# An antibody Fv against the helical face of cyanobacterial eIF-1/SUI1

A leucine at the end of a helix, next to a glycine that leaves the backbone uncovered, marks the middle of this site on translation initiation factor 1 (eIF-1/SUI1) from Cyanophyceae. The binder is an antibody Fv of 225 residues.

Target sequence: MTKNRVVYREFGVPEEDDSDNNVVDLPPQQQNPRIQVTRRGKGGKTVTEVTGFQTTPENLAKLTKQLKNQCGTGGTSKEQAIEIQGDCSQKILQILLGLGYKAKISGK

Starting Fv: VH: QITLKESGPTLVKPTQTLTLTCTFSGFSLDDDVFPVSWIRQPPGKALEWLASILFLDYKSYNPSLKSRLTVTKDTSKNQVVLTMTNMDPVDTATYYCARAEYTSYAYWGQGTLVTVSS VL: DIQMTQSPSSLSTSVGDRVTITCRASQDIDSLLAWYQQKPGKAPKLLIYDASRLQSGVASRFSGSGSGTDFTFTISSLQPEDVATYFCQQGESPLPTFGQGTKLEIK

In silico complex, binder last:
């Protein structure tokens, strides 16, 4: 797998010799993302930020694509968070709940 | 338009393994993100959720039945398959496949009655 | 498990009457509740989602309300075709659970 690392598999648990192999990839139903609308873009532009994911960058990117498509707007993902242009908090809540996440809107 | 159809045996004997197949039309399981679930209904009783294929192909099972259940997805055939081991007469029910739209099941198959009897 | 308890278990009333069915969740499910109609030999049909939202193609005489643990389903003016069993379903838990049903008949 990685250079000079011994990788063996204990029963039911993959094991890698990198400290980053502690990255968690939980099923949606074990994740509690939080949705917040903020005005931090250029010119005070509204964005909807979703934080608190516990997944891989690949799976986060797949989720970001779904949110962008269903909200009909732009967005990006980074470091267990997704940012969607505009105020899509209610729509994003419904999408995430339907995908199995335990999502909630913060500060409501 | 999305349709679902259950297929499999309608009569099984106690201790046998039940295998049911749900075939989807009107969408591809490769493209779908919302849960596809198996739900059963004993005659005259409440619906009982059995298993789901979730976003990113995670699987979820009813904890009281988990040791008996396996759900799999075959995207090349556009099918979801339920396997339930060690059938008993109390498992006699109509078995549905259903697809969620958000948190509610907007699409159901017609159901198939499975009778477990000697 | 989140248990869903419906009341009443059966109801017999007249065409044109207002029908009210209640559903109680064993814990807070916010607004994540659906109502279904099921006729004999048929699959359930989704009527109401998110406690109060009418599914597309469903008649406006059907409505829902509530949040938290207590929810109400209403048929404003009962029609003959509304004879069926009605179920609630919670969507808060990754383990969906259903009420035991309310059988609705016309006298």
């Amino acid at each position: 797998m990685t250079k000079n690392r011994v990788v063996y598999r204990e029963f039911g648990v993959p094991e890698e010799d990198d400290s980053d192999n502690n990255v968690v990839d939980l099923p949606p139903q074990q994740q509690n993302p939080r949705i917040q609308v903020t005005r931090r873009g250029k010119g005070g532009k509204t964005v909807t930020e979703v934080t608190g994911f516990q997944t891989t960058p690949e799976n986060l990117a797949k989720l970001t694509k779904q949110l962008k498509n269903q909200c009909g707007t732009g967005g990006t993902s980074k470091e267990q968070a997704i940012e969607i242009q505009g105020d899509c908090s209610q729509k994003i809540l419904q999408i995430l709940l339907g995908l199995g996440y335990k999502a909630k809107i913060s500060g409501k | 338009q999305i349709t679902l159809k259950e297929s499999g045996p309608t009569l099984v004997k106690p201790t046998q393994t039940l295998t049911l197949t749900c075939t989807f039309s009107g969408f591809s399981l490769d493209d779908d993100v919302f849960p596809v679930s198996w739900i059963r209904q004993p005659p005259g009783k409440a619906l009982e959720w059995l298993a789901s294929i979730l976003f990113l192909d995670y699987k979820s099972y009813n904890p009281s039945l988990k040791s008996r259940l396996t759900v799999t997805k075959d995207t090349s055939k556009n099918q979801v398959v339920l396997t339930m081991t060690n059938m008993d007469p109390v498992d006699t029910a109509t078995y549905y496949c259903a697809r969620a739209e958000y948190t509610s099941y907007a699409y159901w198959g017609q159901g198939t009655l499975v009778t477990v009897s000697s | 498990d989140i248990q869903m308890t419906q009341s009443p278990s059966s109801l017999s009333t007249s065409v044109g009457d207002r029908v009210t069915i209640t559903c109680r969740a064993s814990q807070d499910i916010d607004s994540l509740l659906a109502w279904y109609q099921q006729k004999p030999g048929k699959a359930p049909k989704l009527l109401i989602y998110d406690a109060s939202r009418l599914q597309s193609g469903v008649a406006s005489r059907f409505s829902g309300s509530g949040s938290g643990t207590d929810f109400t389903f209403t048929i404003s003016s009962l029609q003959p075709e509304d004879v069926a069993t009605y179920f609630c379903q919670q969507g808060e838990s990754p383990l969906p659970t259903f009420g035991q049903g309310t059988k609705l008949e016309i006298k």

All structures here are computed, and each reported effect rests on an assessment of the modelled interface, not on a measurement. Numbering is sequential along each chain and follows no antibody scheme. Binder residues carry HC or LC for the heavy or light chain, and unlabelled residues are the target's.

The central leucine is Leu99, on the helix that runs through Lys91, Gln94 and Gly98. Beside it lie another helix, bearing Asn59 through Gln70, and a loop that includes Asp25 through Gln29. Each mutant is built on and compared with the parent sequence, meaning the best design so far, which at first is the starting Fv.

## The heavy-chain loops around Leu99

The first mutant has isoleucine in place of HC Val33, proline in place of HC Phe34 and leucine in place of HC Phe55. The predicted effect on binding, judged against the parent sequence, is a reduction. In the parent, HC Val33 and HC Phe34 of CDR-H1 both lie against Leu99, reaching Gln66 and Gly98 respectively, while HC Phe55 of CDR-H2 sits among Lys62, Leu63, Leu99 and Tyr101. The mutant cannot be placed reliably on the target. Losing both rings probably weakens the hydrophobic centre, but no single mutation can be blamed.

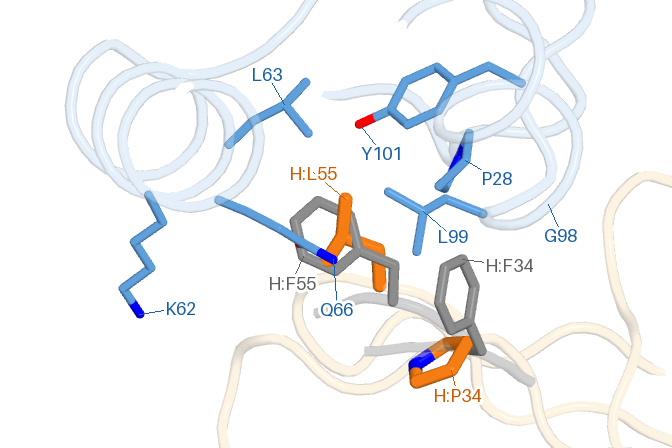
Leucine in place of HC Phe55 and proline in place of HC Phe34, with old side chains gray, new ones orange, and target residues including Lys62, Leu63 and Leu99 blue. The close-ups each come from a single predicted structure, whose polar contacts are dashed; the description keeps to bonds found in a majority of the models.

The verdict on methionine in place of HC Pro35, arginine in place of HC Phe55 and valine in place of LC Pro94 is reduced predicted binding. HC Pro35 ordinarily rests on Gly98, and LC Pro94 of CDR-L3 on Gln29. No dependable pose emerges for the mutant. An arginine beside Lys62 and the leucines is a plausible liability, although replacing the prolines could also reshape their loops.

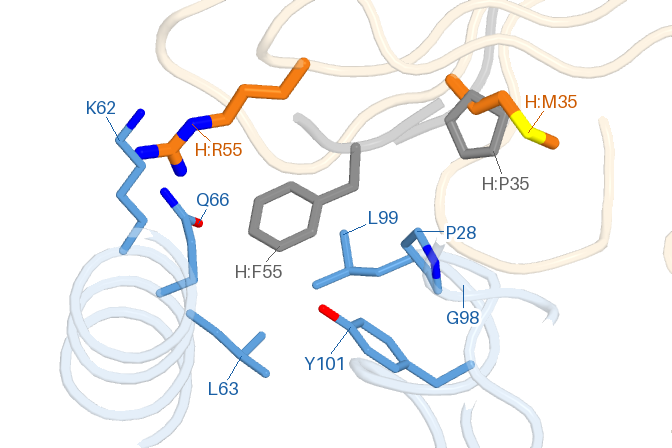
Arginine in place of HC Phe55 and methionine in place of HC Pro35, laid onto the parent's pose near Lys62, Leu63, Gly98 and Leu99.

With glutamine in place of HC Pro35 and phenylalanine in place of HC Tyr58, the modelled hold on the target is looser. In the parent, HC Tyr58 of CDR-H2 lays its ring on Pro27 and Pro28 and hydrogen-bonds to Asp25. Phenylalanine lacks the hydroxyl for such a bond, and glutamine brings a flexible polar group to the Gly98 contact. Either could matter, and the mutant's placement is too uncertain to decide.

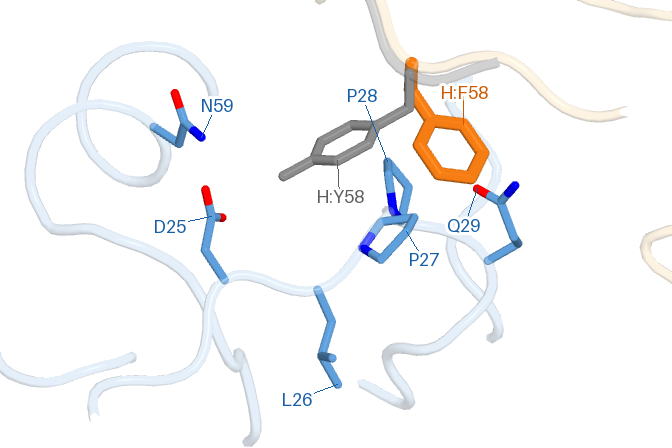
Phenylalanine in place of HC Tyr58, superimposed on the parent's pose beside Asp25, Pro27 and Pro28.

The computed effect of tyrosine in place of HC Thr103 is a reduction in binding. This CDR-H3 threonine leans on Leu97, and with tyrosine there the complex is no longer well defined. I infer that the space beside the helix suits a small side chain better than a large ring.

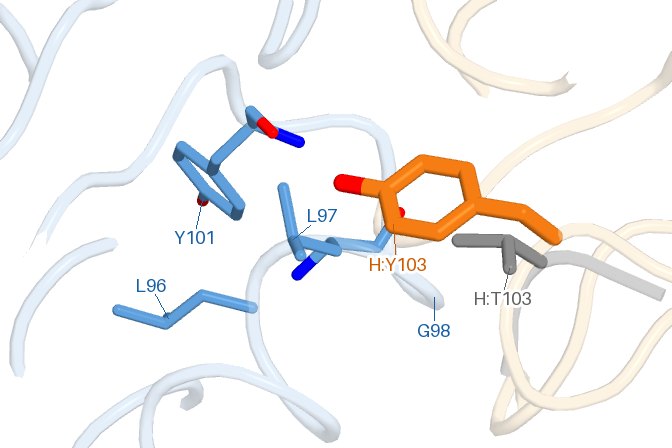
Tyrosine in place of HC Thr103, laid onto the parent's pose near Leu97, Gly98 and Tyr101.

For isoleucine in place of HC Phe55, the verdict is reduced predicted binding. This mutation stands alone, and it is enough to leave the Fv without a convincing pose. Hydrophobicity by itself seems insufficient: a short, branched side chain probably cannot bridge from Lys62 and Leu63 to Leu99 as the flat ring does.

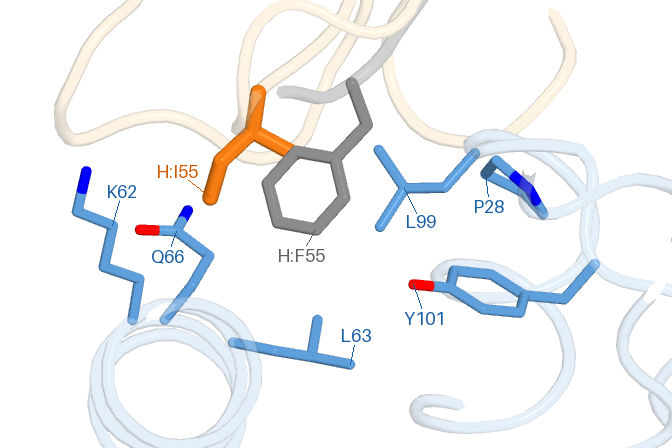
Isoleucine in place of HC Phe55, with Lys62, Leu63, Leu99 and Tyr101.

## The contacts at Gln94 and along CDR-H2

The next mutant puts aspartate in place of HC Lys59, phenylalanine in place of HC Tyr102 and serine in place of LC Asp50. Its predicted hold is looser. HC Lys59 of CDR-H2 only grazes Gln29, whereas HC Tyr102 of CDR-H3 covers Gln94 and Ile95, and LC Asp50 of CDR-L2 hydrogen-bonds to Gln94. Disturbing the polar surroundings of Gln94 may be the cost, but there is no trustworthy mutant structure to check.

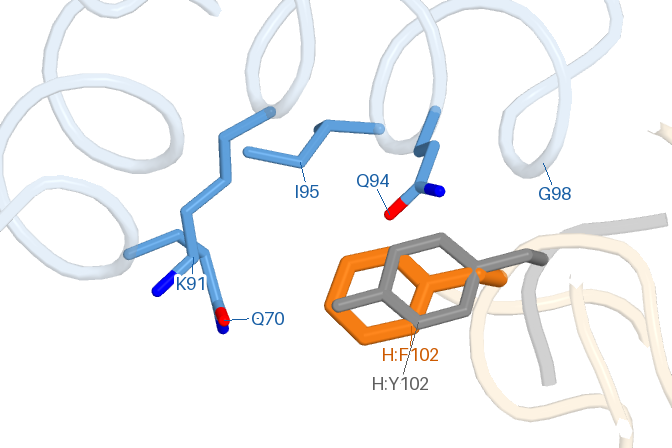
Phenylalanine in place of HC Tyr102, beside Lys91, Gln94 and Ile95.

The expected effect of methionine in place of HC Phe55 together with asparagine in place of HC Tyr58 is weaker binding. CDR-H2 gives up both the ring between the helices and the ring on the target's prolines, and the binding geometry becomes uncertain. Presumably a flexible thioether and a small amide supply too little flat surface, though their shares cannot be separated.

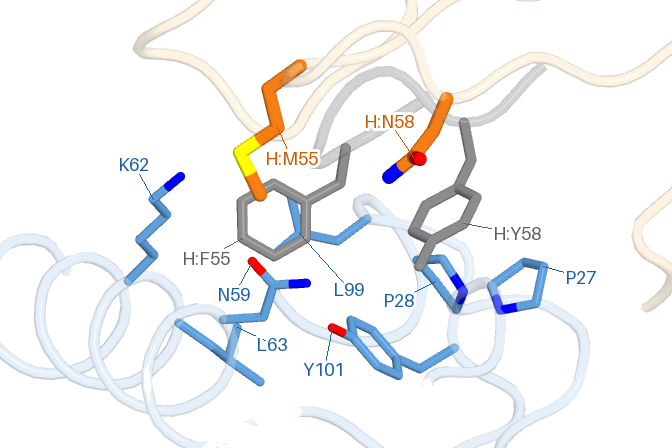
Methionine in place of HC Phe55 and asparagine in place of HC Tyr58, overlaid on the parent's pose with Pro27, Pro28, Leu63 and Leu99.

The verdict on arginine in place of HC Tyr102, methionine in place of HC Thr103 and leucine in place of LC Asp50 is a predicted loss of binding strength. The original residues together hold Gln94, Ile95 and Leu97, and the new contacts cannot be assigned. Leucine has no side-chain group to bond with Gln94, and arginine would bring positive charge near Lys91, so several explanations are open.

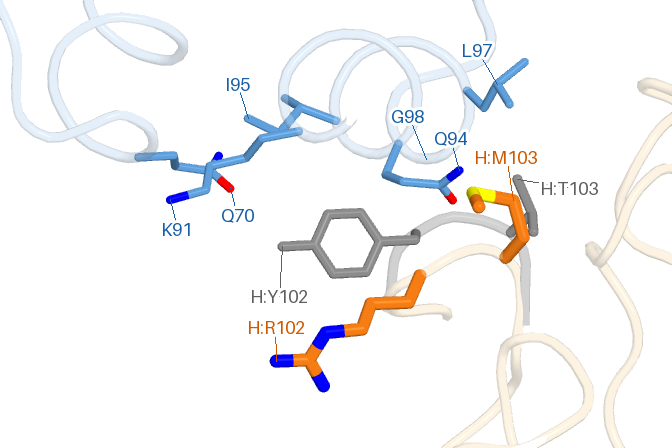
Arginine in place of HC Tyr102 and methionine in place of HC Thr103, with Lys91, Gln94, Ile95 and Leu97.

Put glutamate in place of HC Tyr102, and the computed hold is looser. The ring over Gln94 and Ile95 is gone, and no clear pose remains. Any attraction to nearby Lys91 apparently fails to compensate, which suggests that this position depends on broad packing. The starting Fv is still the parent sequence.

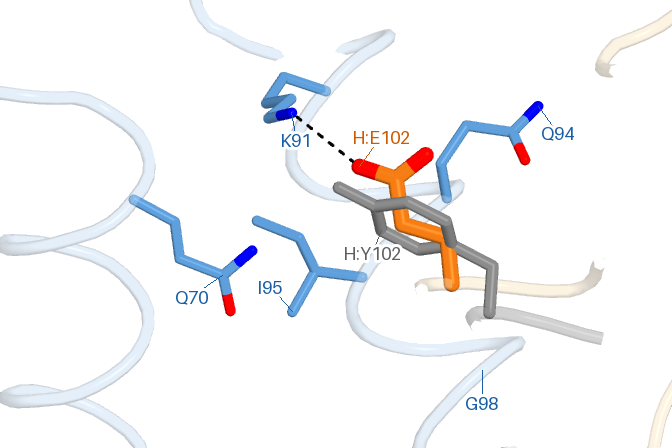
Glutamate in place of HC Tyr102, near Lys91, Gln94 and Ile95.

## The light chain at Leu97 and the edge of CDR-H1

The predicted effect of tyrosine in place of LC Glu92 is a large improvement in binding. The glutamate, in CDR-L3, makes no consistent contact, and the tyrosine merely brushes Leu97 and Lys104. Elsewhere, HC Phe55 trades its contact with Tyr101 for one with Gln66. A neutral ring may be a better neighbour for Leu97 than a carboxylate, but these small shifts do not explain the size of the gain. This mutant becomes the parent sequence.

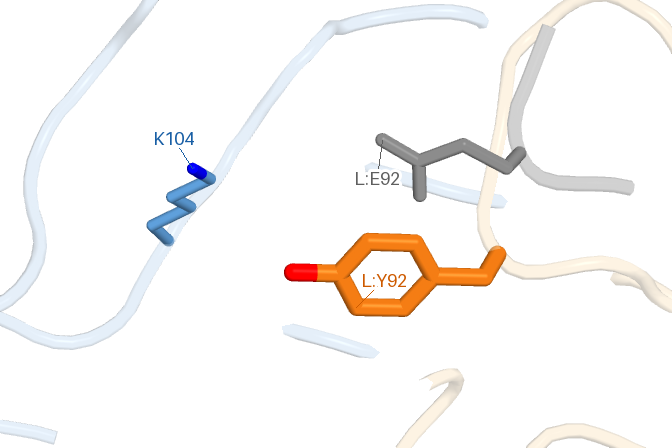
Tyrosine in place of LC Glu92, with the target's Lys104.

The verdict on proline in place of HC Val33 and phenylalanine in place of LC Leu32 is improved predicted binding. Proline keeps the valine's contacts with Gln66 and Leu99. In CDR-L1, where leucine reaches only Leu97, phenylalanine spreads across Leu93, Gln94 and Leu97. Meanwhile HC Pro35 comes away from Gly98. Wider coverage of the helix and a stiffer CDR-H1 could each contribute, and both mutations are carried forward.

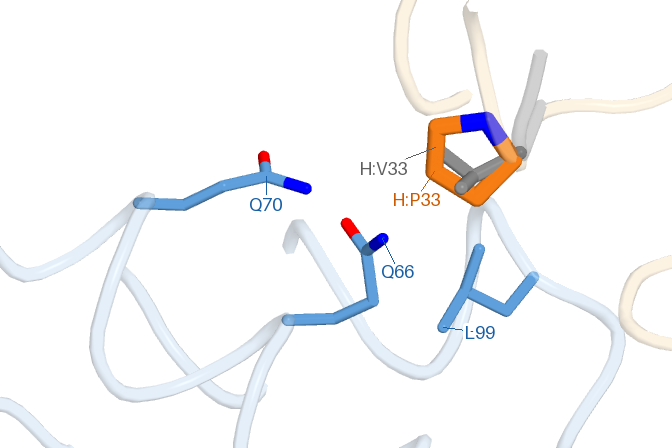
Proline in place of HC Val33, with Gln66, Gln70 and Leu99.

## The rim at Gln29

With phenylalanine in place of LC Pro94, the modelled hold is looser. The ring meets the same target residues as the proline does in this parent, Gln29 and Lys102. HC Phe55 regains Tyr101, while HC Leu54 loses Pro28. The added bulk may nudge the Fv without finding a new partner, and the parent sequence stays as it is.

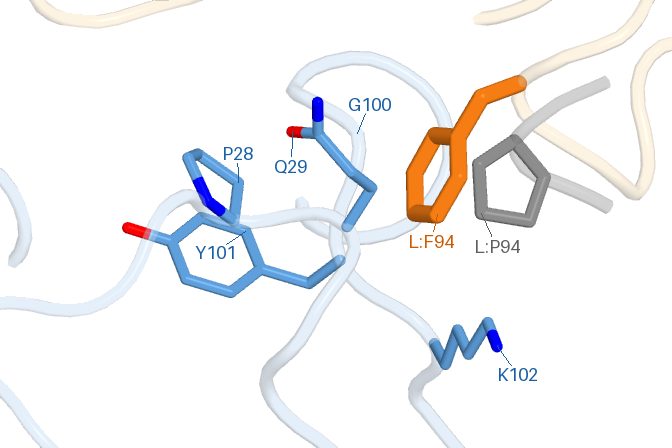
Phenylalanine in place of LC Pro94, among the target's Pro28, Gln29 and Lys102.

The computed effect of alanine in place of HC Ser60 is about neutral. Either residue at this CDR-H2 position just skims Gln29, so the hydroxyl seems to contribute little. Serine is retained.

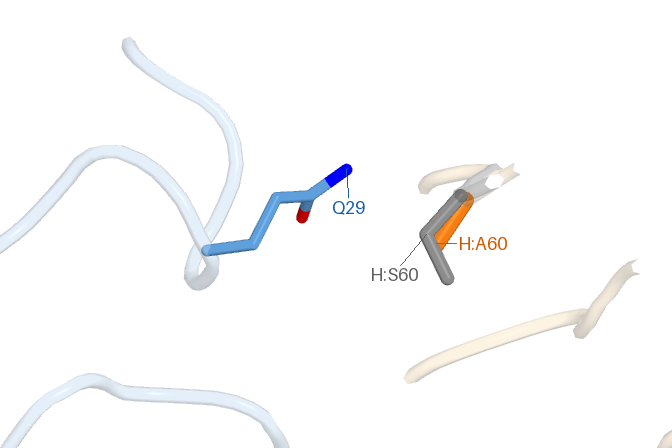
Alanine in place of HC Ser60, next to Gln29.

## CDR-H1 and CDR-H2 along the Gln66 helix

For threonine in place of HC Phe34, the verdict is greatly reduced predicted binding. In the parent, the ring spans both helices, touching Gln70, Gly98 and Leu99, whereas the mutant has no credible placement. Threonine is probably too small to fill that space, and it may also support the CDR-H1 loop less well. The phenylalanine stays.

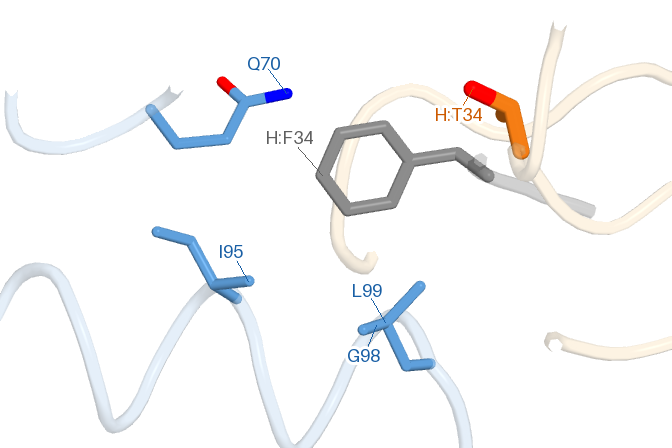
Threonine in place of HC Phe34, with Gln70, Gly98 and Leu99.

Now take threonine in place of HC Asp31, aspartate in place of HC Leu54 and phenylalanine in place of LC Pro94. The predicted hold is tighter, and all three mutations enter the parent sequence. HC Asp31 has no steady partner, but HC Thr31 forms a backbone hydrogen bond with Gln66. HC Leu54 lies against Pro28, whereas HC Asp54 lies against Leu99. LC Phe94 keeps Gln29 and meets Gly100 instead of Lys102.

The neighbours shift too. HC Pro33 moves from Leu99 to Gln70, HC Phe34 leaves Gly98 and Leu99, HC Pro35 picks up Leu99, and HC Tyr58 gains a hydrogen bond to the target's Thr55. Since LC Phe94 is unfavourable by itself, I read this as a reseating of the interface that may make room for the ring, with no single mutation earning the credit.

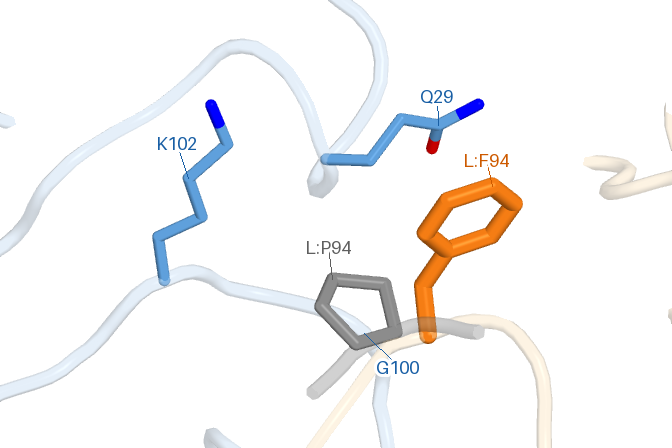
Phenylalanine in place of LC Pro94, with the target's Gln29, Gly100 and Lys102.

The predicted effect of tyrosine in place of HC Pro33 and aspartate in place of HC Leu56 is a large reduction in binding. In the parent, the proline fits against Gln66 and Gln70, and the leucine against Asn59 and Lys62. The mutant's pose is unresolved. Tyrosine may crowd the helix, and aspartate may sacrifice packing along the lysine's hydrocarbon stem. Neither mutation is kept.

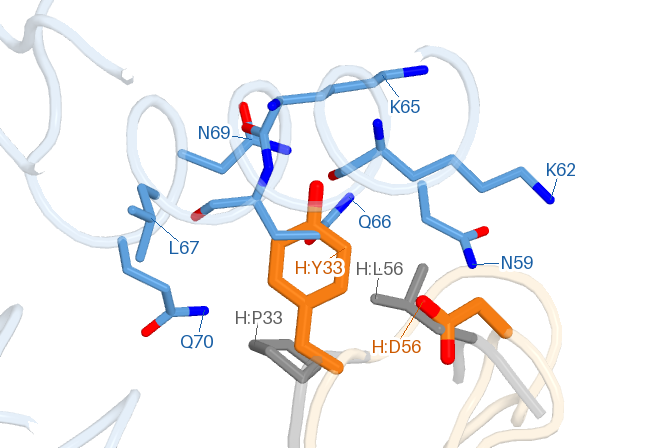
Tyrosine in place of HC Pro33 and aspartate in place of HC Leu56, laid onto the parent's pose along Asn59, Lys62, Gln66 and Gln70.

## The interface as a whole

The best design carries HC Thr31, HC Pro33, HC Asp54, LC Phe32, LC Tyr92 and LC Phe94. Its interface is modelled with confidence, and its predicted binding is far better than that of the starting Fv.

Final Fv: VH: QITLKESGPTLVKPTQTLTLTCTFSGFSLDTDPFPVSWIRQPPGKALEWLASIDFLDYKSYNPSLKSRLTVTKDTSKNQVVLTMTNMDPVDTATYYCARAEYTSYAYWGQGTLVTVSS VL: DIQMTQSPSSLSTSVGDRVTITCRASQDIDSFLAWYQQKPGKAPKLLIYDASRLQSGVASRFSGSGSGTDFTFTISSLQPEDVATYFCQQGYSFLPTFGQGTKLEIK

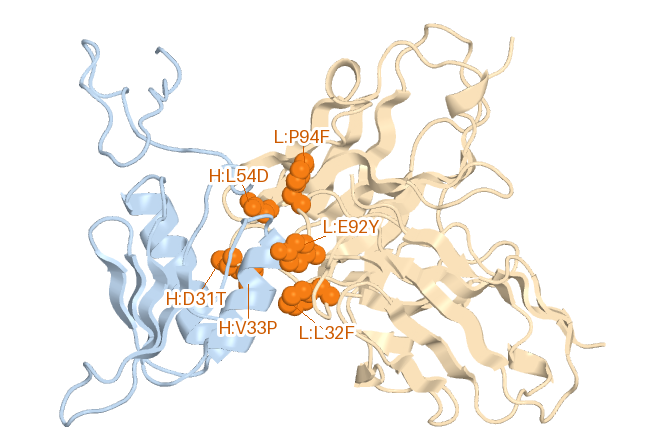
The whole final complex, with the target pale blue, the binder pale orange and the side chains that differ from the start as orange spheres.

The predictions favor an interface carried by heavy-chain aromatics: HC Phe55 between Leu63 and Leu99, HC Phe34 against Gln70, and HC Tyr102 over Lys91, Gln94 and Ile95. Single mutations support each of these, as well as the compact HC Thr103 at Leu97. HC Tyr58 offers a ring to the target's prolines and hydrogen bonds to Asp25, Thr55 and Asn59, HC Leu56 gives nonpolar cover at Lys62, and LC Asp50 provides a polar partner for Gln94. The case for keeping those three rests on their contacts and on combined mutants.

Around that core, the clearest predicted gain comes from tyrosine in place of LC Glu92. LC Phe32 and HC Pro33 are favored as a pair, and HC Thr31, HC Asp54 and LC Phe94 as a set. The predictions argue against trading the core rings for smaller or charged side chains, against a bulky ring at HC position 103, and against introducing LC Phe94 on its own.